The target was sterile alpha motif domain containing 13 (SAMD13), an amniote protein, of which the sequence used may represent a single domain.

Target sequence: MRGVAEVKEPCSLPMLSVDMENKENGSVGVKNSMENGRPPDPADWAVTDVVNYFRTAGFEEQASAFQEQEIDGKSLLLMTRNDVLTGLQLKLGPALKIYEYHVKPLQSKHLKNNSS

The binder was a 126-residue nanobody, numbered here sequentially along the chain rather than by an antibody scheme.

Starting nanobody: EVQLQASGGGLVQAGGSLRLSCAASGRGLNNYFMAWFRQAPGKEREFVTAISYNGEPLSYTDSVKGRFTISRDNAKNTVYLEMNSLKPEDTAVYYCATISRFRLYALYEPEKYKYWGQGTQVTVSS

A model of the two together, with the target as the first chain:
Amino acid sequence: MRGVAEVKEPCSLPMLSVDMENKENGSVGVKNSMENGRPPDPADWAVTDVVNYFRTAGFEEQASAFQEQEIDGKSLLLMTRNDVLTGLQLKLGPALKIYEYHVKPLQSKHLKNNSS
Amino acid sequence: EVQLQASGGGLVQAGGSLRLSCAASGRGLNNYFMAWFRQAPGKEREFVTAISYNGEPLSYTDSVKGRFTISRDNAKNTVYLEMNSLKPEDTAVYYCATISRFRLYALYEPEKYKYWGQGTQVTVSS
């Protein structure tokens, strides 16, 4: 399974080393950088963050597949289009919407946040 | 939820063989890889090998290559570890565990596995 490149988040959650920003000095308590109650960089999302994201996006029925497969933010950013369209046993219509309107944009957001 | 039952451990002389089994039950197993870890006294759990849901071995740690063979019987949802040419260094509690194929990035990280079987002791006397 291959992932996508990382994407930089605008505010605070820079990627793998900063679910809070800075790992070298341990500044892990930066809650002000959270967006909608979850880390701004999708790479730092727990499984519960991913599931909640899709539930609030109107995909409650499909969100259980993400929970069942324990897809956290890192997994989400590594999923290919085919993983989403065929790998989660979802009906094609919802799967297409999930990929085009959510997974792909989140991967792009992560890449912008980590443009290096 | 997934439940795992490991069995087949025992005491064996160096050079001997054992076959471990890990029976799995639960939902969603078709997207989970099955892995074996082992933990020697005073050591951290270490990855041994894993197999995909379709029966393709994914990896073997270097110290067991050529001696251990992982296989899978999908009709029984059971994974086997054939251990040959056993050495005293193979003495450990062996654990089976599952990980979603979508979390393959964490294959070697025991802390990322949610479902674990109870261990089975393997003791190799010199």

The site spanned helices and loops between target residues E68 and Q89. It combined acidic side chains (E68, E70, D72, D83) with hydrophobic ones (I71, L78, M79, L88), and the nanobody approached it with CDR1 and CDR3. All structures and effects on binding were computed, not measured. Each mutant was compared with its parent, the best design up to that point.

## Mutant 1: S100D/Y105H

The predicted effect of S100D/Y105H, both in CDR3, was a large drop in affinity. In the parent, S100 hydrogen-bonded to target Q69, while Y105 hydrogen-bonded to target D72 and lay against K74 and L78. The mutant could not be placed reliably. Aspartate may have been unwelcome near an acidic surface, and histidine may have been too short to replace tyrosine.

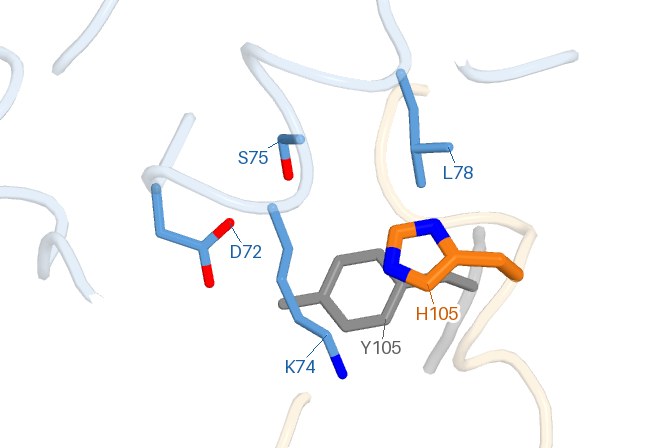
Y105H overlaid on the parent's pose near target D72, K74, S75 and L78, with the old side chain gray, the new one orange and target residues blue. In every panel, a dashed line is a polar contact in that particular model; the text counts only contacts that most of the models share.

## Mutant 2: Y32Q/Y105K

With Y32Q/Y105K, the nanobody's modelled hold loosened sharply. Y32, in CDR1, had hydrogen-bonded to target E70 and the backbone of E68. No dependable pose emerged. Lysine might in principle have paired with target D72, but both substitutions removed an aromatic ring, and either loss could have been responsible.

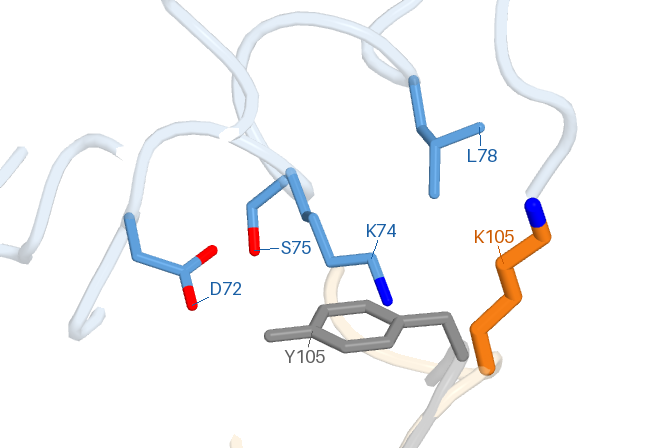
Y105K overlaid on the parent's pose beside target D72, K74, S75 and L78.

## Mutant 3: F102L/Y105K

When F102L/Y105K was introduced, predicted binding was greatly weakened. F102, in CDR3, had nestled among target Q69, I71, M79, D83, G87 and L88, its backbone hydrogen-bonded to S75. The mutant's pose was uncertain. Leucine would probably fill this largely hydrophobic pocket less completely, although the accompanying Y105K obscured its effect.

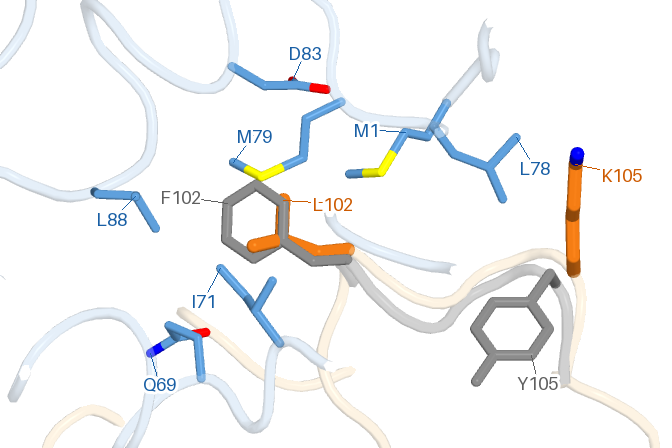
F102L/Y105K overlaid on the parent's pose, with target residues including I71, L78, M79 and L88.

## Mutant 4: N30Q/Y105G

N30Q/Y105G lowered the computed affinity severely and left no convincing pose. N30, in CDR1, had only grazed target Q89. Glycine removed the whole side chain that had rested on target D72, K74 and L78, making it the likelier, though unproven, cause.

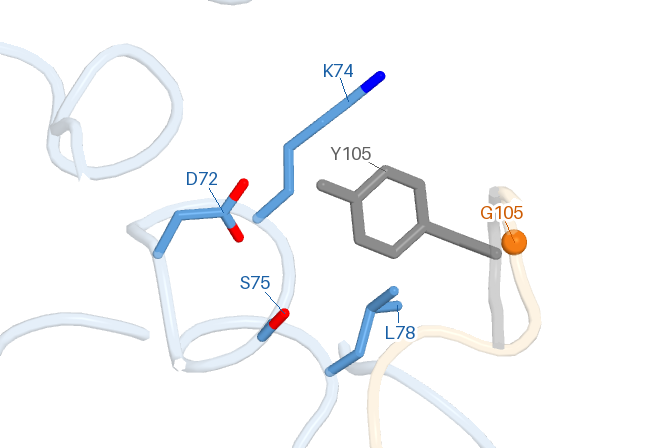
Y105G overlaid on the parent's pose next to target D72, K74, S75 and L78.

## Mutant 5: G28Y/R103Y

With G28Y/R103Y, the predicted hold was about the same. In CDR3, R103 had formed salt bridges with target E70 and D72; Y103 instead lay against E70 and hydrogen-bonded to its backbone. In CDR1, G28 had brushed target E68 and Q69, and Y28 made no lasting contact. The pose shifted, and binder N31 gained a hydrogen bond to target Q69. The new contacts may have offset the lost salt bridges, but the parent was retained.

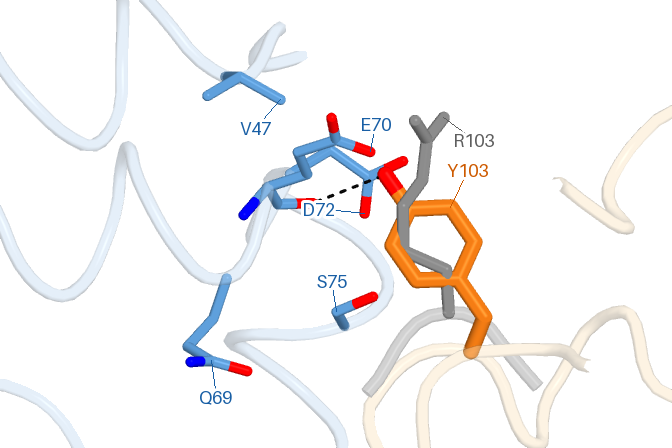
R103Y with target residues including Q69, E70, D72 and S75.

## Mutant 6: Y105P

When Y105P was introduced alone, predicted binding was weakened, and the pose became uncertain. Proline could supply neither the hydroxyl for target D72 nor a broad ring to cover K74 and L78. The result suggested that the tyrosine mattered, although proline could also have distorted CDR3.

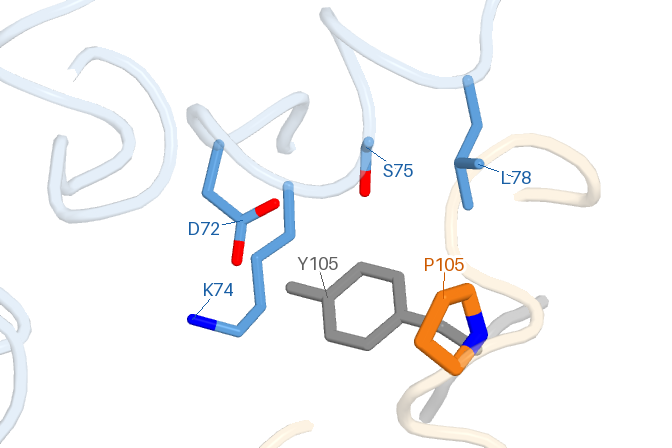
Y105P beside target D72, K74, S75 and L78.

## Mutant 7: F102S

The computed effect of F102S was a steep fall in affinity, with no trustworthy pose. Small, polar serine presumably left the pocket formed by target I71, M79 and L88 unfilled. Here the loss could be assigned to binder position 102 alone.

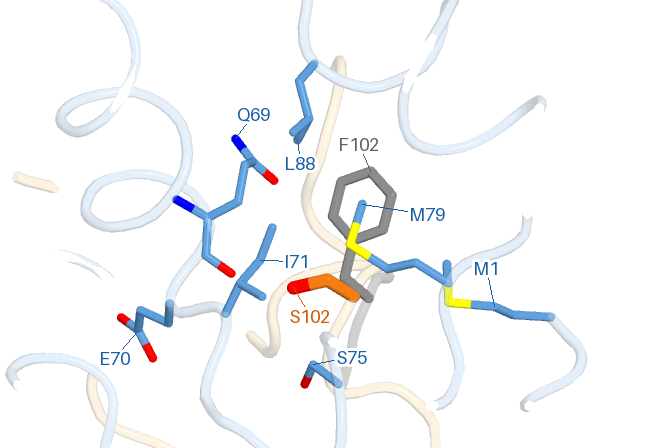
F102S overlaid on the parent's pose, with target residues including I71, M79 and L88.

## Mutant 8: F102A/Y105H

With F102A/Y105H, the modelled hold loosened drastically, and no pose could be assigned with confidence. Alanine offered only a methyl group to the pocket, while histidine shortened the reach toward target D72. The result agreed with a need for large rings without distinguishing the two positions.

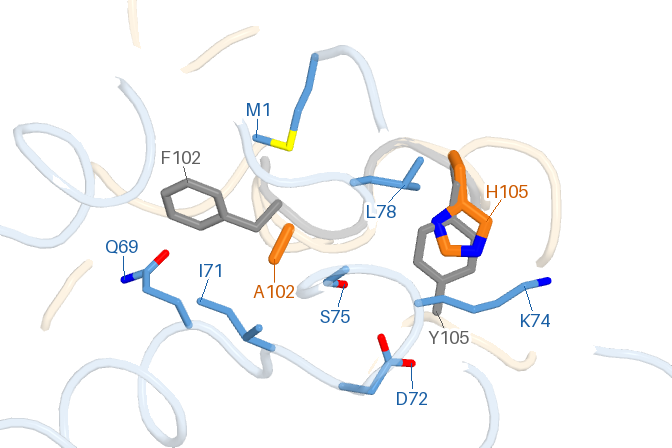
F102A/Y105H overlaid on the parent's pose, with target residues including I71, D72, K74 and L78.

## Mutant 9: K114T

When K114T was introduced into CDR3, predicted binding was essentially unchanged. Like lysine, threonine rested against target E70, and it added a hydrogen bond there. The pose shifted: binder N31 gained a hydrogen bond to target Q69, and binder R101 exchanged its salt bridge with target D83 for a hydrogen bond to the G87 backbone. Gains and losses apparently balanced, and the parent was kept.

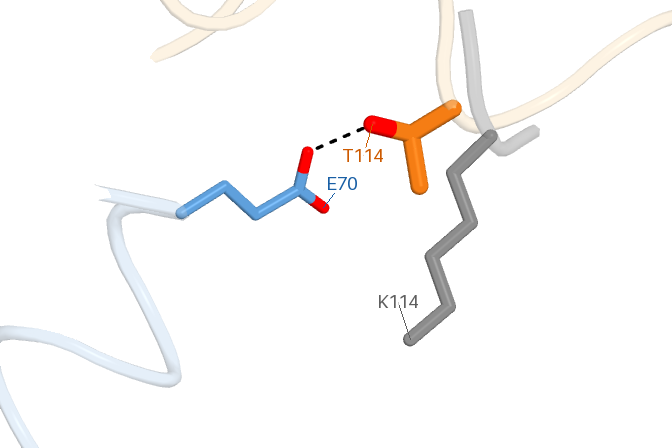
K114T next to target E70.

## Mutant 10: R101Y/Y105T

R101Y/Y105T cut the predicted affinity heavily and gave no reliable pose. Tyrosine could not reproduce R101's salt bridge with target D83, and threonine was probably too short to span target D72, K74 and L78. Because the K114T mutant had tolerated losing that salt bridge, suspicion fell more on Y105T.

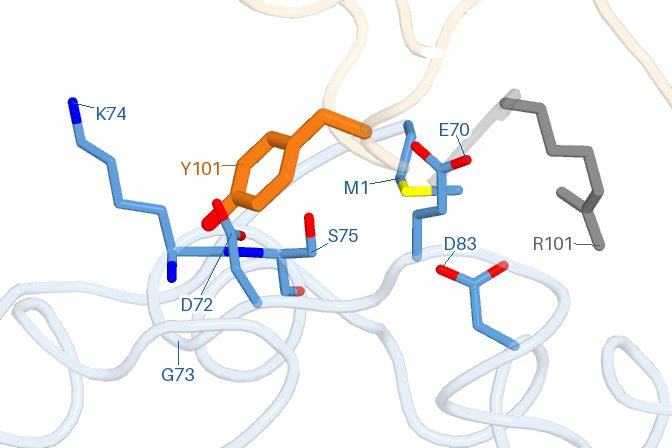
R101Y overlaid on the parent's pose, with target residues including D72, S75 and D83.

## Mutant 11: F102R

With F102R, the computed hold loosened greatly, and the complex could not be modelled with confidence. Although target D83 bordered the pocket, arginine would have brought a charge among I71, M79 and L88. Together with F102S, this implied that the pocket needed hydrophobic character, and that bulk alone was insufficient.

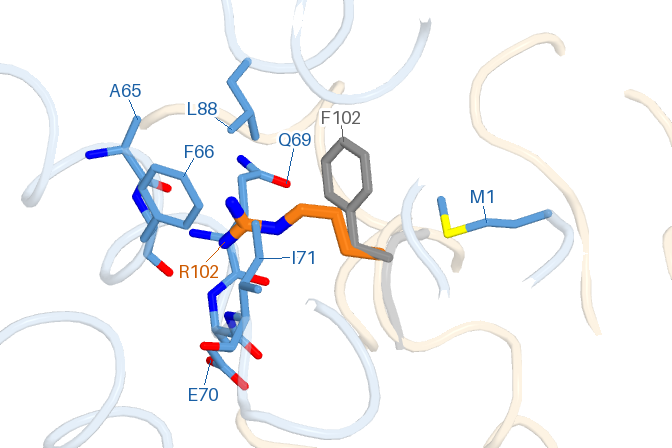
F102R overlaid on the parent's pose, with target residues including F66, Q69, I71 and L88.

## Mutant 12: N31Q/K114R

When N31Q/K114R was introduced, predicted binding was improved. N31, in CDR1, had lain against target Q69; in a shifted pose, the longer glutamine hydrogen-bonded to the backbone of target G87. R114 rested on target E70 as lysine had, preserving a positive charge beside the acid. The new bond may have helped, but neither substitution was tested alone. This mutant became the parent.

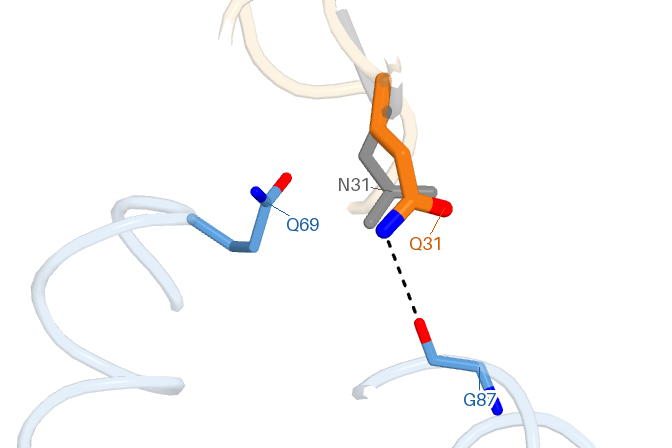
N31Q with target Q69 and G87.

## Mutant 13: Y32H/S100H

The modelled effect of Y32H/S100H was a major loss of affinity, and the pose was unresolved. Histidine at 32 may have fallen short of target E68 and E70, which tyrosine had hydrogen-bonded. At 100, it may have crowded the close fit of serine against target Q69.

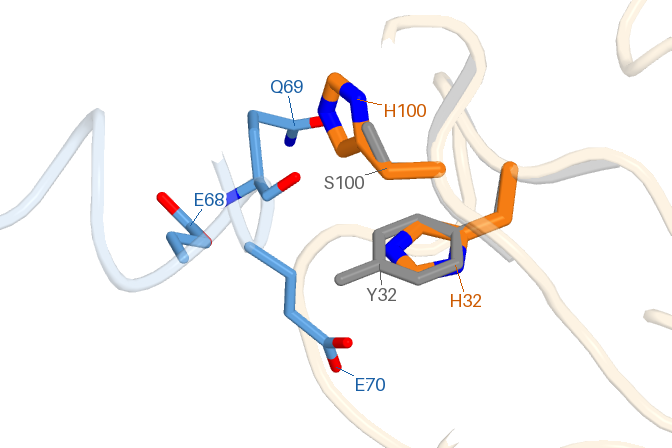
Y32H/S100H overlaid on the parent's pose near target E68, Q69 and E70.

## Mutant 14: Q31T/Y105F

With Q31T/Y105F, the predicted hold loosened sharply, leaving no credible pose. Phenylalanine kept the ring that in this parent lay on target K74, S75 and L78, but lacked the hydroxyl that bonded to D72. Threonine may also have been too short to reach target G87, so the hydroxyl's importance remained an inference.

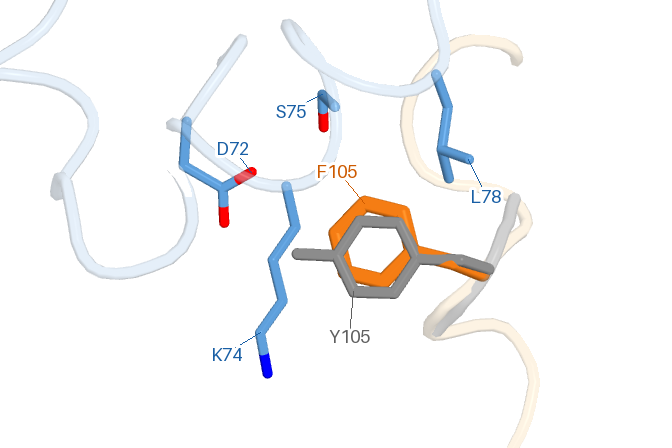
Y105F beside target D72, K74, S75 and L78.

## Mutant 15: R27Q/N30Y

When R27Q/N30Y was introduced into CDR1, predicted binding was weakened. R27 and N30 had only skimmed target E68 and Q89, respectively, and neither replacement made a persistent contact. As the pose shifted, a hydrogen bond to target Q69 was lost by binder S100 and gained by binder Q31. These contacts did not clearly explain the decline, though removing a positive charge near E68 may have contributed.

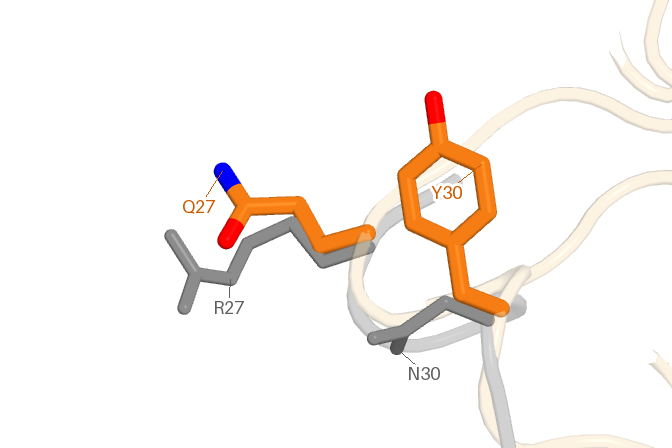
R27Q/N30Y with the parent overlaid on the new pose, and no target residue near enough to be drawn.

## Mutant 16: Y32W

Y32W raised the predicted affinity. Tyrosine had hydrogen-bonded to target E70 and the E68 backbone, whereas tryptophan simply lay against E70. Its broader ring presumably covered enough surface to outweigh those bonds. Y32W was carried forward with N31Q and K114R.

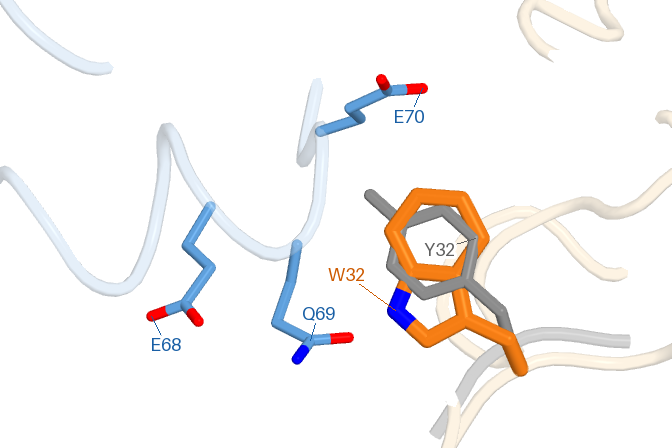
Y32W with target E68, Q69 and E70.

## Mutant 17: Q31N/L104R

With Q31N/L104R, the computed hold tightened. The restored N31 kept the hydrogen bond to the target G87 backbone and also lay against Q69. Position 104, in CDR3, made no sustained contact as either leucine or arginine. The closer fit at 31 or long-range attraction between R104 and the acidic site could have been responsible. Both substitutions were kept.

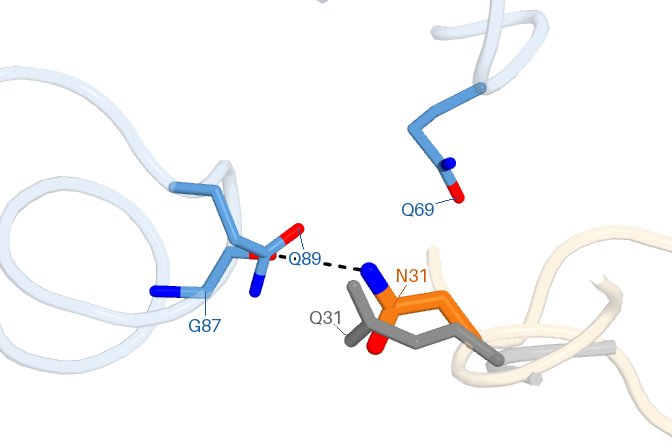
Q31N with target Q69, G87 and Q89.

## What the target favored

The best design was this last mutant, which differed from the start by Y32W/L104R/K114R. It was predicted to bind far better, with a confidently modelled interface.

Final nanobody: EVQLQASGGGLVQAGGSLRLSCAASGRGLNNWFMAWFRQAPGKEREFVTAISYNGEPLSYTDSVKGRFTISRDNAKNTVYLEMNSLKPEDTAVYYCATISRFRRYALYEPEKYRYWGQGTQVTVSS

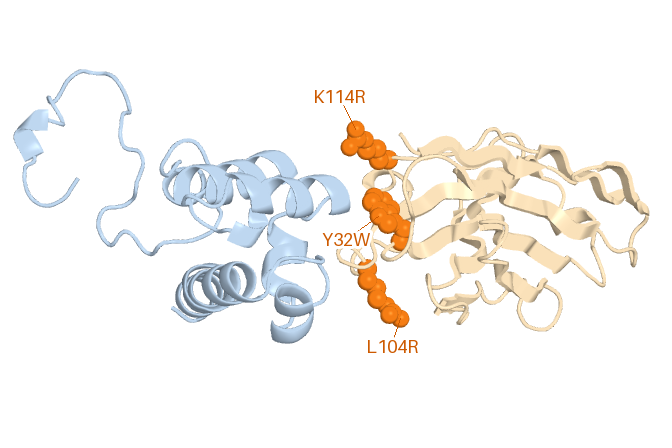
The final complex, with the target pale blue, the binder pale orange and side chains differing from the start as orange spheres.

The predictions favored an interface built around aromatic side chains. Binder F102 filled the pocket lined by target I71, M79 and L88, where serine and arginine each fared very poorly. Binder Y105 combined a ring against target K74 and L78 with a hydroxyl for D72; every mutant lacking it did worse, although only proline was tested alone. At binder position 32, tryptophan against target E70 was preferred to tyrosine.

Around these rings, the predictions favored compact polar residues: binder S100 against target Q69, and binder N31 between Q69 and the G87 backbone. Arginines complemented the target's acids, with binder R101 pairing with D83, R103 with E70 and D72, and R114 with E70, while R27 hydrogen-bonded to the E68 backbone. Individual charges appeared negotiable, since mutants lacking R103 or K114 were about as good as their parent. The changes to avoid, on these predictions, were shrinking or charging position 102, replacing Y105 and, less certainly, placing an acidic or bulky residue at 100.